The target is a DUF1440 domain-containing protein.

Target sequence: MSRRTTVPEQPARPFPVGTWVLYGCGAGLLGVAAMTVGEKIEQYFTGRPSSYVPAHTLERLLSFPTRPDNERFGLNMAMHYGQGAVAAVIRAFMSVNGIRGPFADFMFISVRLMIDQTLENWTGVGAPPWTWPVNEQIIDVLHKAVYAFVTGYFTDRWLQ

Starting minibinder: GKEERKERIIEAFEIVVSVYKIQEYFAKKFKSPEAEKRLVARNKVLVIIMTITMEKQLEEIDQ

Predicted structure:
Amino acid sequence: MSRRTTVPEQPARPFPVGTWVLYGCGAGLLGVAAMTVGEKIEQYFTGRPSSYVPAHTLERLLSFPTRPDNERFGLNMAMHYGQGAVAAVIRAFMSVNGIRGPFADFMFISVRLMIDQTLENWTGVGAPPWTWPVNEQIIDVLHKAVYAFVTGYFTDRWLQ
Amino acid sequence: GKEERKERIIEAFEIVVSVYKIQEYFAKKFKSPEAEKRLVARNKVLVIIMTITMEKQLEEIDQ
């Protein structure tokens, strides 16, 4: 009966809160970068335009004037990466509590979808995802899966 | 220990499933039957995958 394991059975916590929050944000930024690459590749083949729902959601949250999409590229990228970094704090919390691996990554897809839906519906900017055409729902889940697995890879490696 | 980690994993899974049931309840009440059907299908696929991966992880913890 081998006891050789590279994963601690009980949390290697407590990590200082600032430490695992920062590692979560960093992992999330890397996850969003990977997701963005995936989105650009997908859009090259499908011709789908980029979404500016993140920018308009942030306009509503911060009470900024609503502007056309071409004036909000910077705000859109800030929200795109910022939301991913902040959401990844949840995935870091999972890692430090021993919720790791592919199960945690699939669960994090669900968590990210719930966060996005809540913010977009609460601000009134986006329609609920289940009202979208089926192909857009599938594409959204696939992009969030890229984000979730890359983010979770780094949180699991950094927070052991 | 092992049992505490397994309990946290199961609890986290149950929370996500519960939130899905709440989401489906609201979709049923305020949405078209086709939109509700699509939401239920998406949630079912994710729950199946999470169940399979959770069971593998729980087994690995026991080893």

All structures and changes in binding described here were computed, not measured.

## Mutant 1: R5K + F13A

In binder helix 1, R5 hydrogen-bonded to the backbone of target G98, close to the like-charged R100, while F13 rested on target F103. Variant R5K + F13A behaved as a compromised binder in the prediction, relative to the starting baseline. Its placement was uncertain. Losing an aromatic contact is a plausible cause, but the two substitutions were not separated.

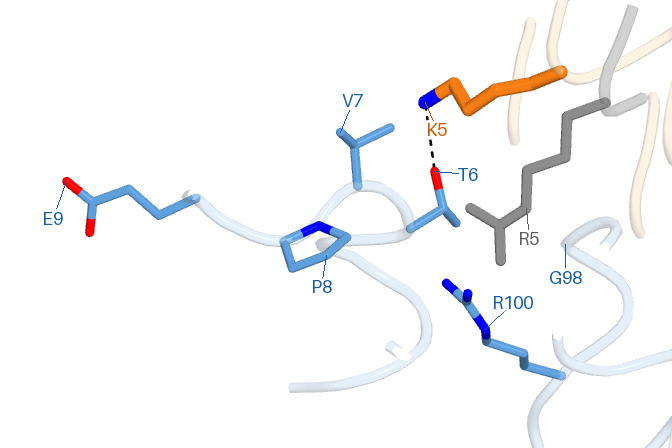
R5K near target G98 and R100, with the old side chain gray, the new one orange and target residues blue. Each close-up shows one of several predicted models, with close polar atoms joined by dashes; only those that persist from model to model count as bonds in the text.

## Mutant 2: E4H + M50V

Binder E4 had no stable contact, whereas M50 in helix 2 lay against target F103, F106 and M107. The predicted consequence of E4H + M50V was weakened binding. No reliable complex emerged; short, branched valine probably could not span that hydrophobic patch as methionine did, although E4H may have contributed.

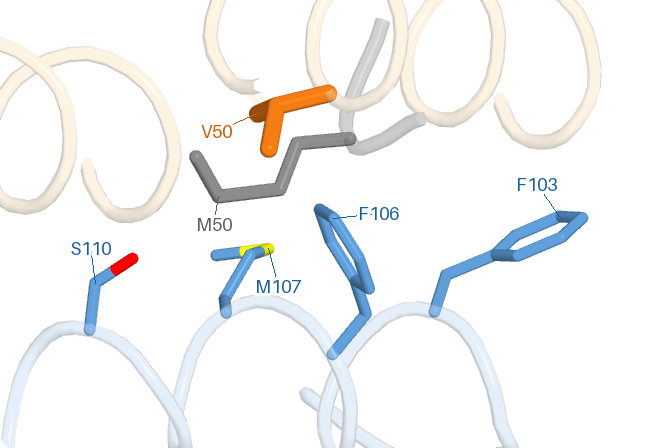
M50V beside target F103, F106 and M107.

## Mutant 3: K31Q

K31, late in binder helix 1, made no consistent contact with the target. For predicted binding, K31Q was harmful. The mutant could not be placed with confidence, and the baseline's contacts do not explain why.

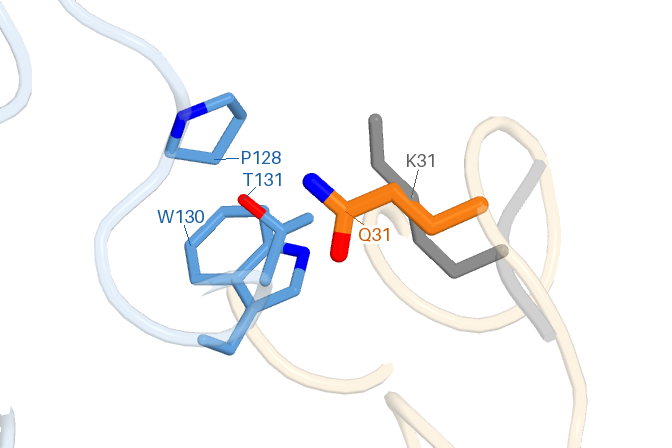
K31Q overlaid on the baseline pose, near target P128 and W130.

## Mutant 4: E4K + I49E

Binder E4 lacked a regular partner, and I49 in helix 2 leaned on target F106. With E4K + I49E in the binder, predicted affinity fell. The new contacts were unresolved. Putting a carboxylate against a phenyl ring may have been costly, though E4K could share the blame.

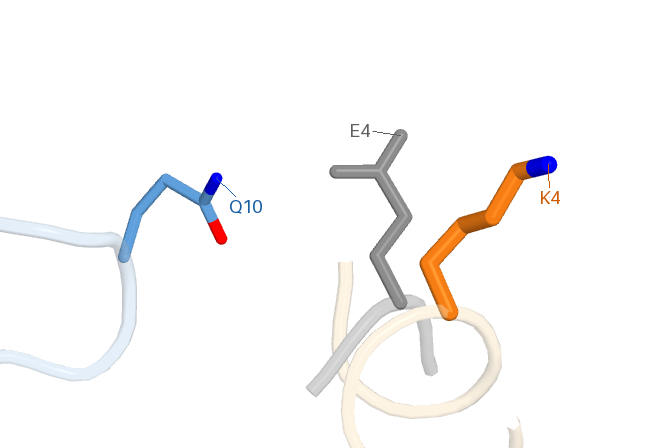
E4K overlaid on the baseline pose, near target Q10.

## Mutant 5: A12Y

A12 in binder helix 1 sat against target M107. Variant A12Y was modelled as a poorer binder, with no dependable pose. Alanine lets helices approach closely, so the tyrosine ring may simply have lacked room.

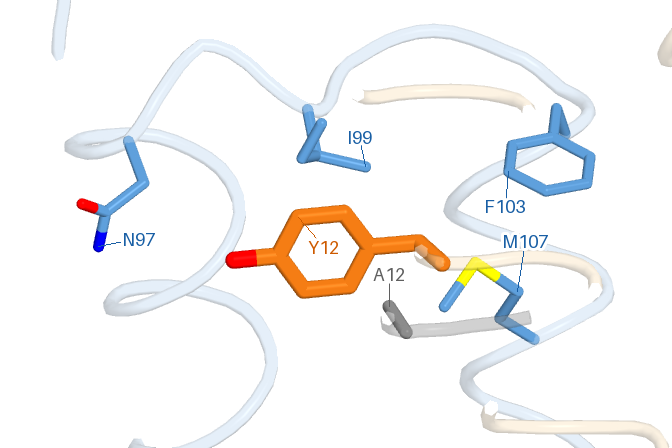
A12Y among target N97, I99, F103 and M107.

## Mutant 6: R8Y

R8 in binder helix 1 lay along target N97 and hydrogen-bonded to its backbone. The computed consequence of R8Y was weaker binding. The geometry was uncertain, but a rigid tyrosine presumably could not reproduce the bond made by a long, flexible arginine.

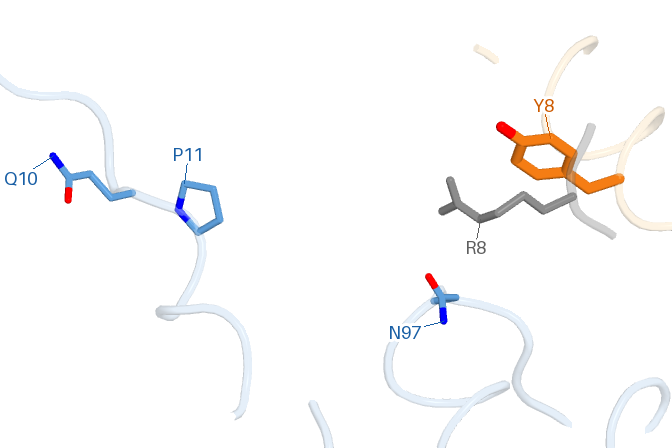
R8Y near target Q10, P11 and N97.

## Mutant 7: L39M

L39 in binder helix 2 touched target W130. L39M was predicted to harm binding, and it gave no trustworthy arrangement. Both side chains are hydrophobic and similar in size, so the contacts offer no clear explanation.

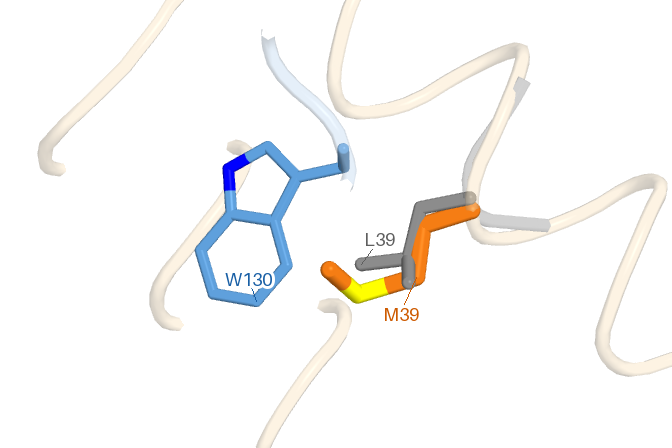
L39M superimposed on the baseline pose, beside target W130.

## Mutant 8: R5E + I49T

Binder R5 bonded to the target's G98 backbone near R100, and binder I49 met target F106. When R5E + I49T went in, expected affinity dropped, leaving no well-defined complex. Glutamate might have complemented R100, but any such benefit was perhaps outweighed by losing arginine's contact or by offering F106 a smaller, more polar partner.

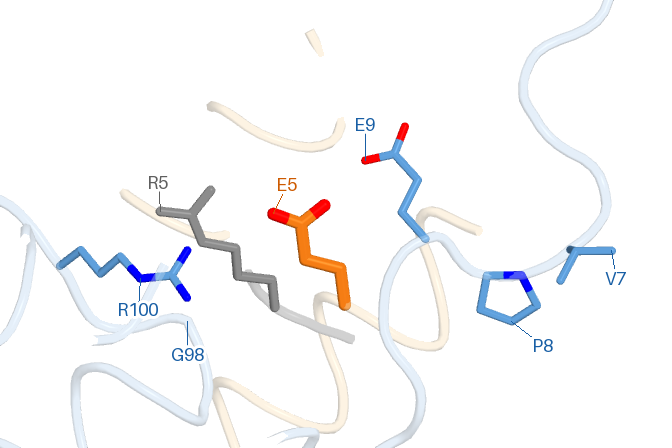
R5E near target E9, G98 and R100.

## Mutant 9: L46E + T53K

In binder helix 2, L46 grazed target S110 and L113, while T53 nestled against target P102, F103 and F106. Variant L46E + T53K behaved as an impaired binder in the calculation. Its position was unclear. Either new charge could have been expensive to strip of water against this largely nonpolar surface.

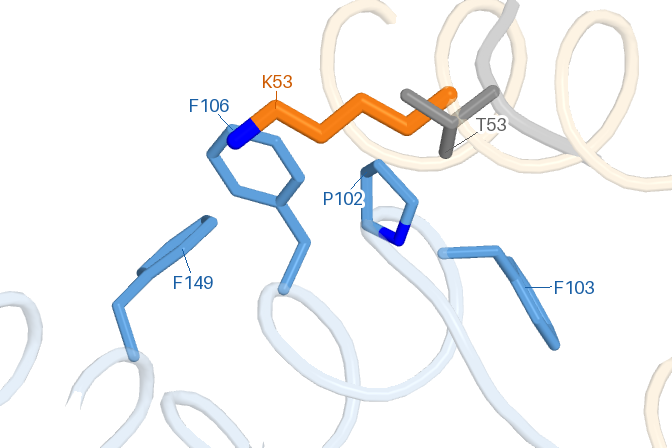
T53K overlaid on the baseline pose, near target P102, F103 and F106.

## Mutant 10: G1D + A35S

The binder's N-terminal G1 brushed target E9, and A35 in helix 2 rested on target W130. G1D + A35S resulted in weakened predicted binding, without a convincing pose. Repulsion from E9 and an unwelcome hydroxyl beside the tryptophan are both possible reasons.

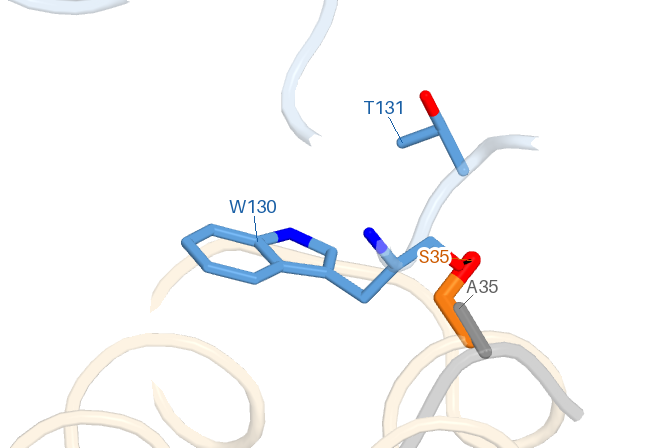
A35S beside target W130 and T131.

## Mutant 11: Q23H

Q23 in binder helix 1 hydrogen-bonded to target Q117 and touched W130. For modelled binding, Q23H was detrimental, so the starting design remained the baseline. New contacts could not be assigned, but histidine's ring may have held its polar atoms in the wrong place for Q117.

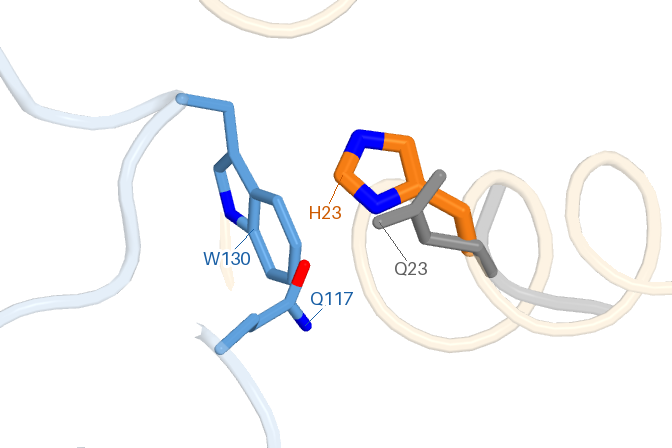
Q23H superimposed on the baseline pose, near target Q117 and W130.

## Mutant 12: V19L + K31Q

In binder helix 1, V19 contacted target M114 and K31 had no steady partner. With V19L + K31Q, predicted affinity rose, and this became the baseline.

L19 kept the M114 contact, Q31 settled against target P128 and W130, and binder Q23 now lay against Q117 as well as bonding to it. Since K31Q alone had been unfavorable, V19L probably made the difference, by itself or together with Q31. Leucine's extra reach and stronger helix preference could both have helped.

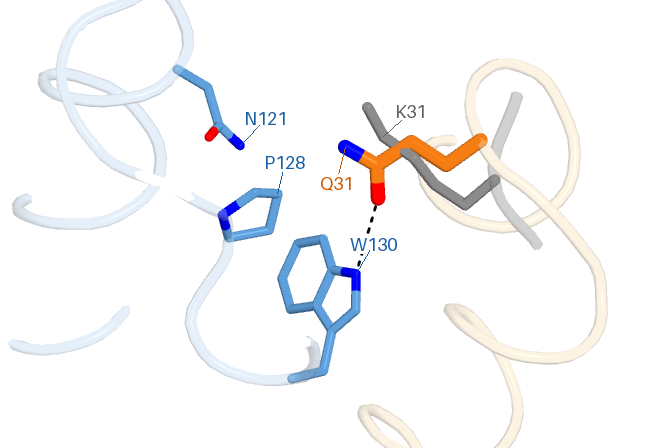
K31Q near target N121, P128 and W130, with the previous binder overlaid on the new pose.

## Mutant 13: Q23H + L39Q

Binder Q23 bonded to and rested against target Q117, while binder L39 met target W130. Variant Q23H + L39Q was predicted to bind less well than the new baseline and was dropped. It had no reliable pose. The result echoed Q23H alone, so it says little about L39Q.

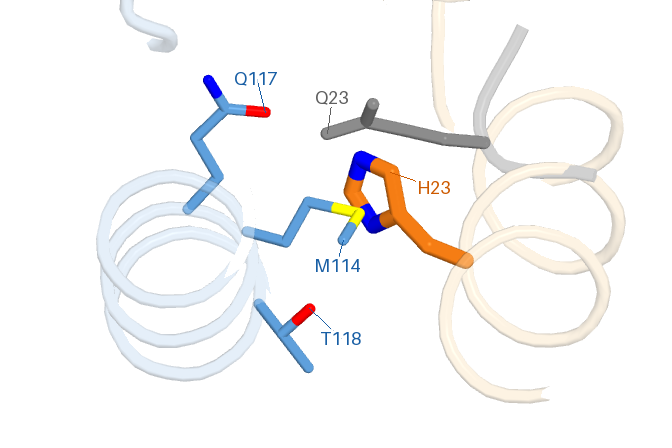
Q23H near target M114, Q117 and T118.

## Mutant 14: I49L

I49 in binder helix 2 sat against target F106. The predicted consequence of I49L was greatly strengthened binding, and the substitution joined the baseline.

L49 still touched F106, and the added contacts appeared elsewhere along the helix. Binder R38 hydrogen-bonded to the backbone of target W132, R42 reached target V141, and L46 met target I109. Leucine branches one carbon farther from the backbone than isoleucine, which may have let the whole helix seat better.

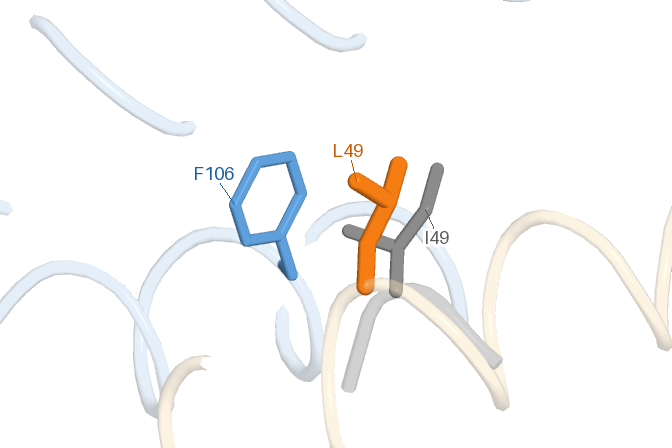
I49L against target F106.

## Mutant 15: R5L + Y20L

Binder R5 still bonded to the target's G98 backbone near R100. Farther along helix 1, Y20 hydrogen-bonded to target S110 and lay against S110 and M114. For predicted binding, R5L + Y20L was beneficial, and both were carried forward.

L5 stayed against G98, and L20 against S110 and M114. Both hydrogen bonds disappeared, and binder R8 lost its packing with target N97 while keeping its backbone bond. Relief of repulsion from R100, a better nonpolar fit at M114, or both may have outweighed those losses.

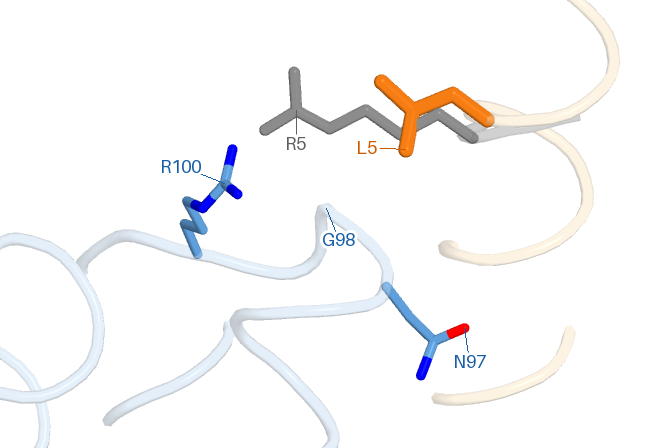
R5L beside target N97, G98 and R100.

## Mutant 16: Q31E + R42Q

Binder Q31 rested on target W130, and R42 in helix 2 lay across target L113 and V141. When Q31E + R42Q went in, computed affinity roughly held, and the baseline was kept.

E31 only skimmed W130 and its neighbors. Q42 retained V141 and hydrogen-bonded to target Q137, while binder R38 gained contact with target V134 and a bond from its own backbone to Q137. Gains and losses may have cancelled.

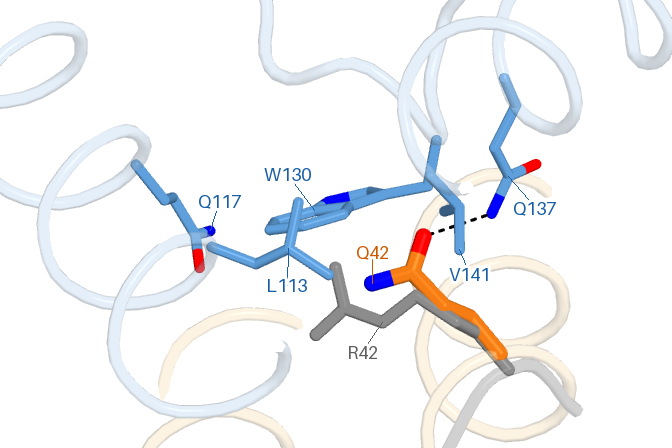
R42Q among target L113, Q137 and V141.

## What the predictions favor

The best design carried R5L + V19L + Y20L + K31Q + I49L. It had a confidently modelled interface and was predicted to bind far better than the start.

Final sequence: GKEELKERIIEAFEIVVSLLKIQEYFAKKFQSPEAEKRLVARNKVLVILMTITMEKQLEEIDQ

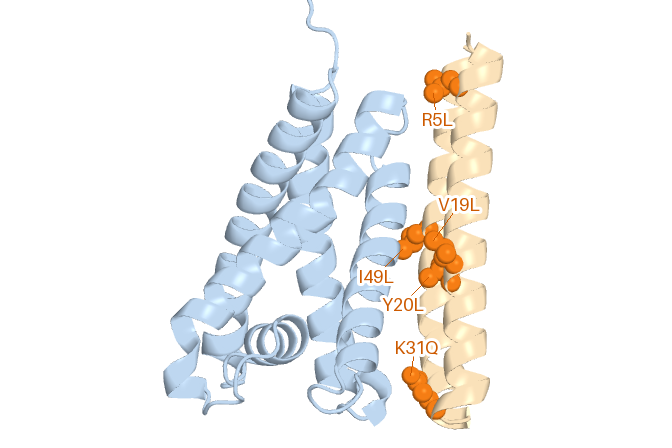
The final complex, with the target pale blue, the binder pale orange and side chains changed from the start as orange spheres.

The predictions favor a closely fitted, mostly nonpolar face against the target's helical stretch from P102 to M114. Binder I9, F13, M50, T53 and M54 covered target F103, while A12 and V16 met target M107. Position 12 appears to need a small side chain, and position 50 probably a long hydrophobic one. Leucine at 49, against target F106, has the clearest support. Leucines at 5, 19 and 20 were also favored, though only tested in paired substitutions.

Around that core, the favored design kept polar side chains with reach: Q23 bonded to target Q117, and R8, R38 and Q57 to the target backbone at N97, W132 and R100, respectively. Binder Q31, A35 and R38 covered target W130, with Q31 favored only alongside L19.

The predictions argue against tyrosine at binder positions 8 or 12, histidine at 23 and methionine at 39. Less directly, they disfavor shrinking F13 or M50, and placing charges at 46, 49 or 53, which face the target's hydrophobic surface.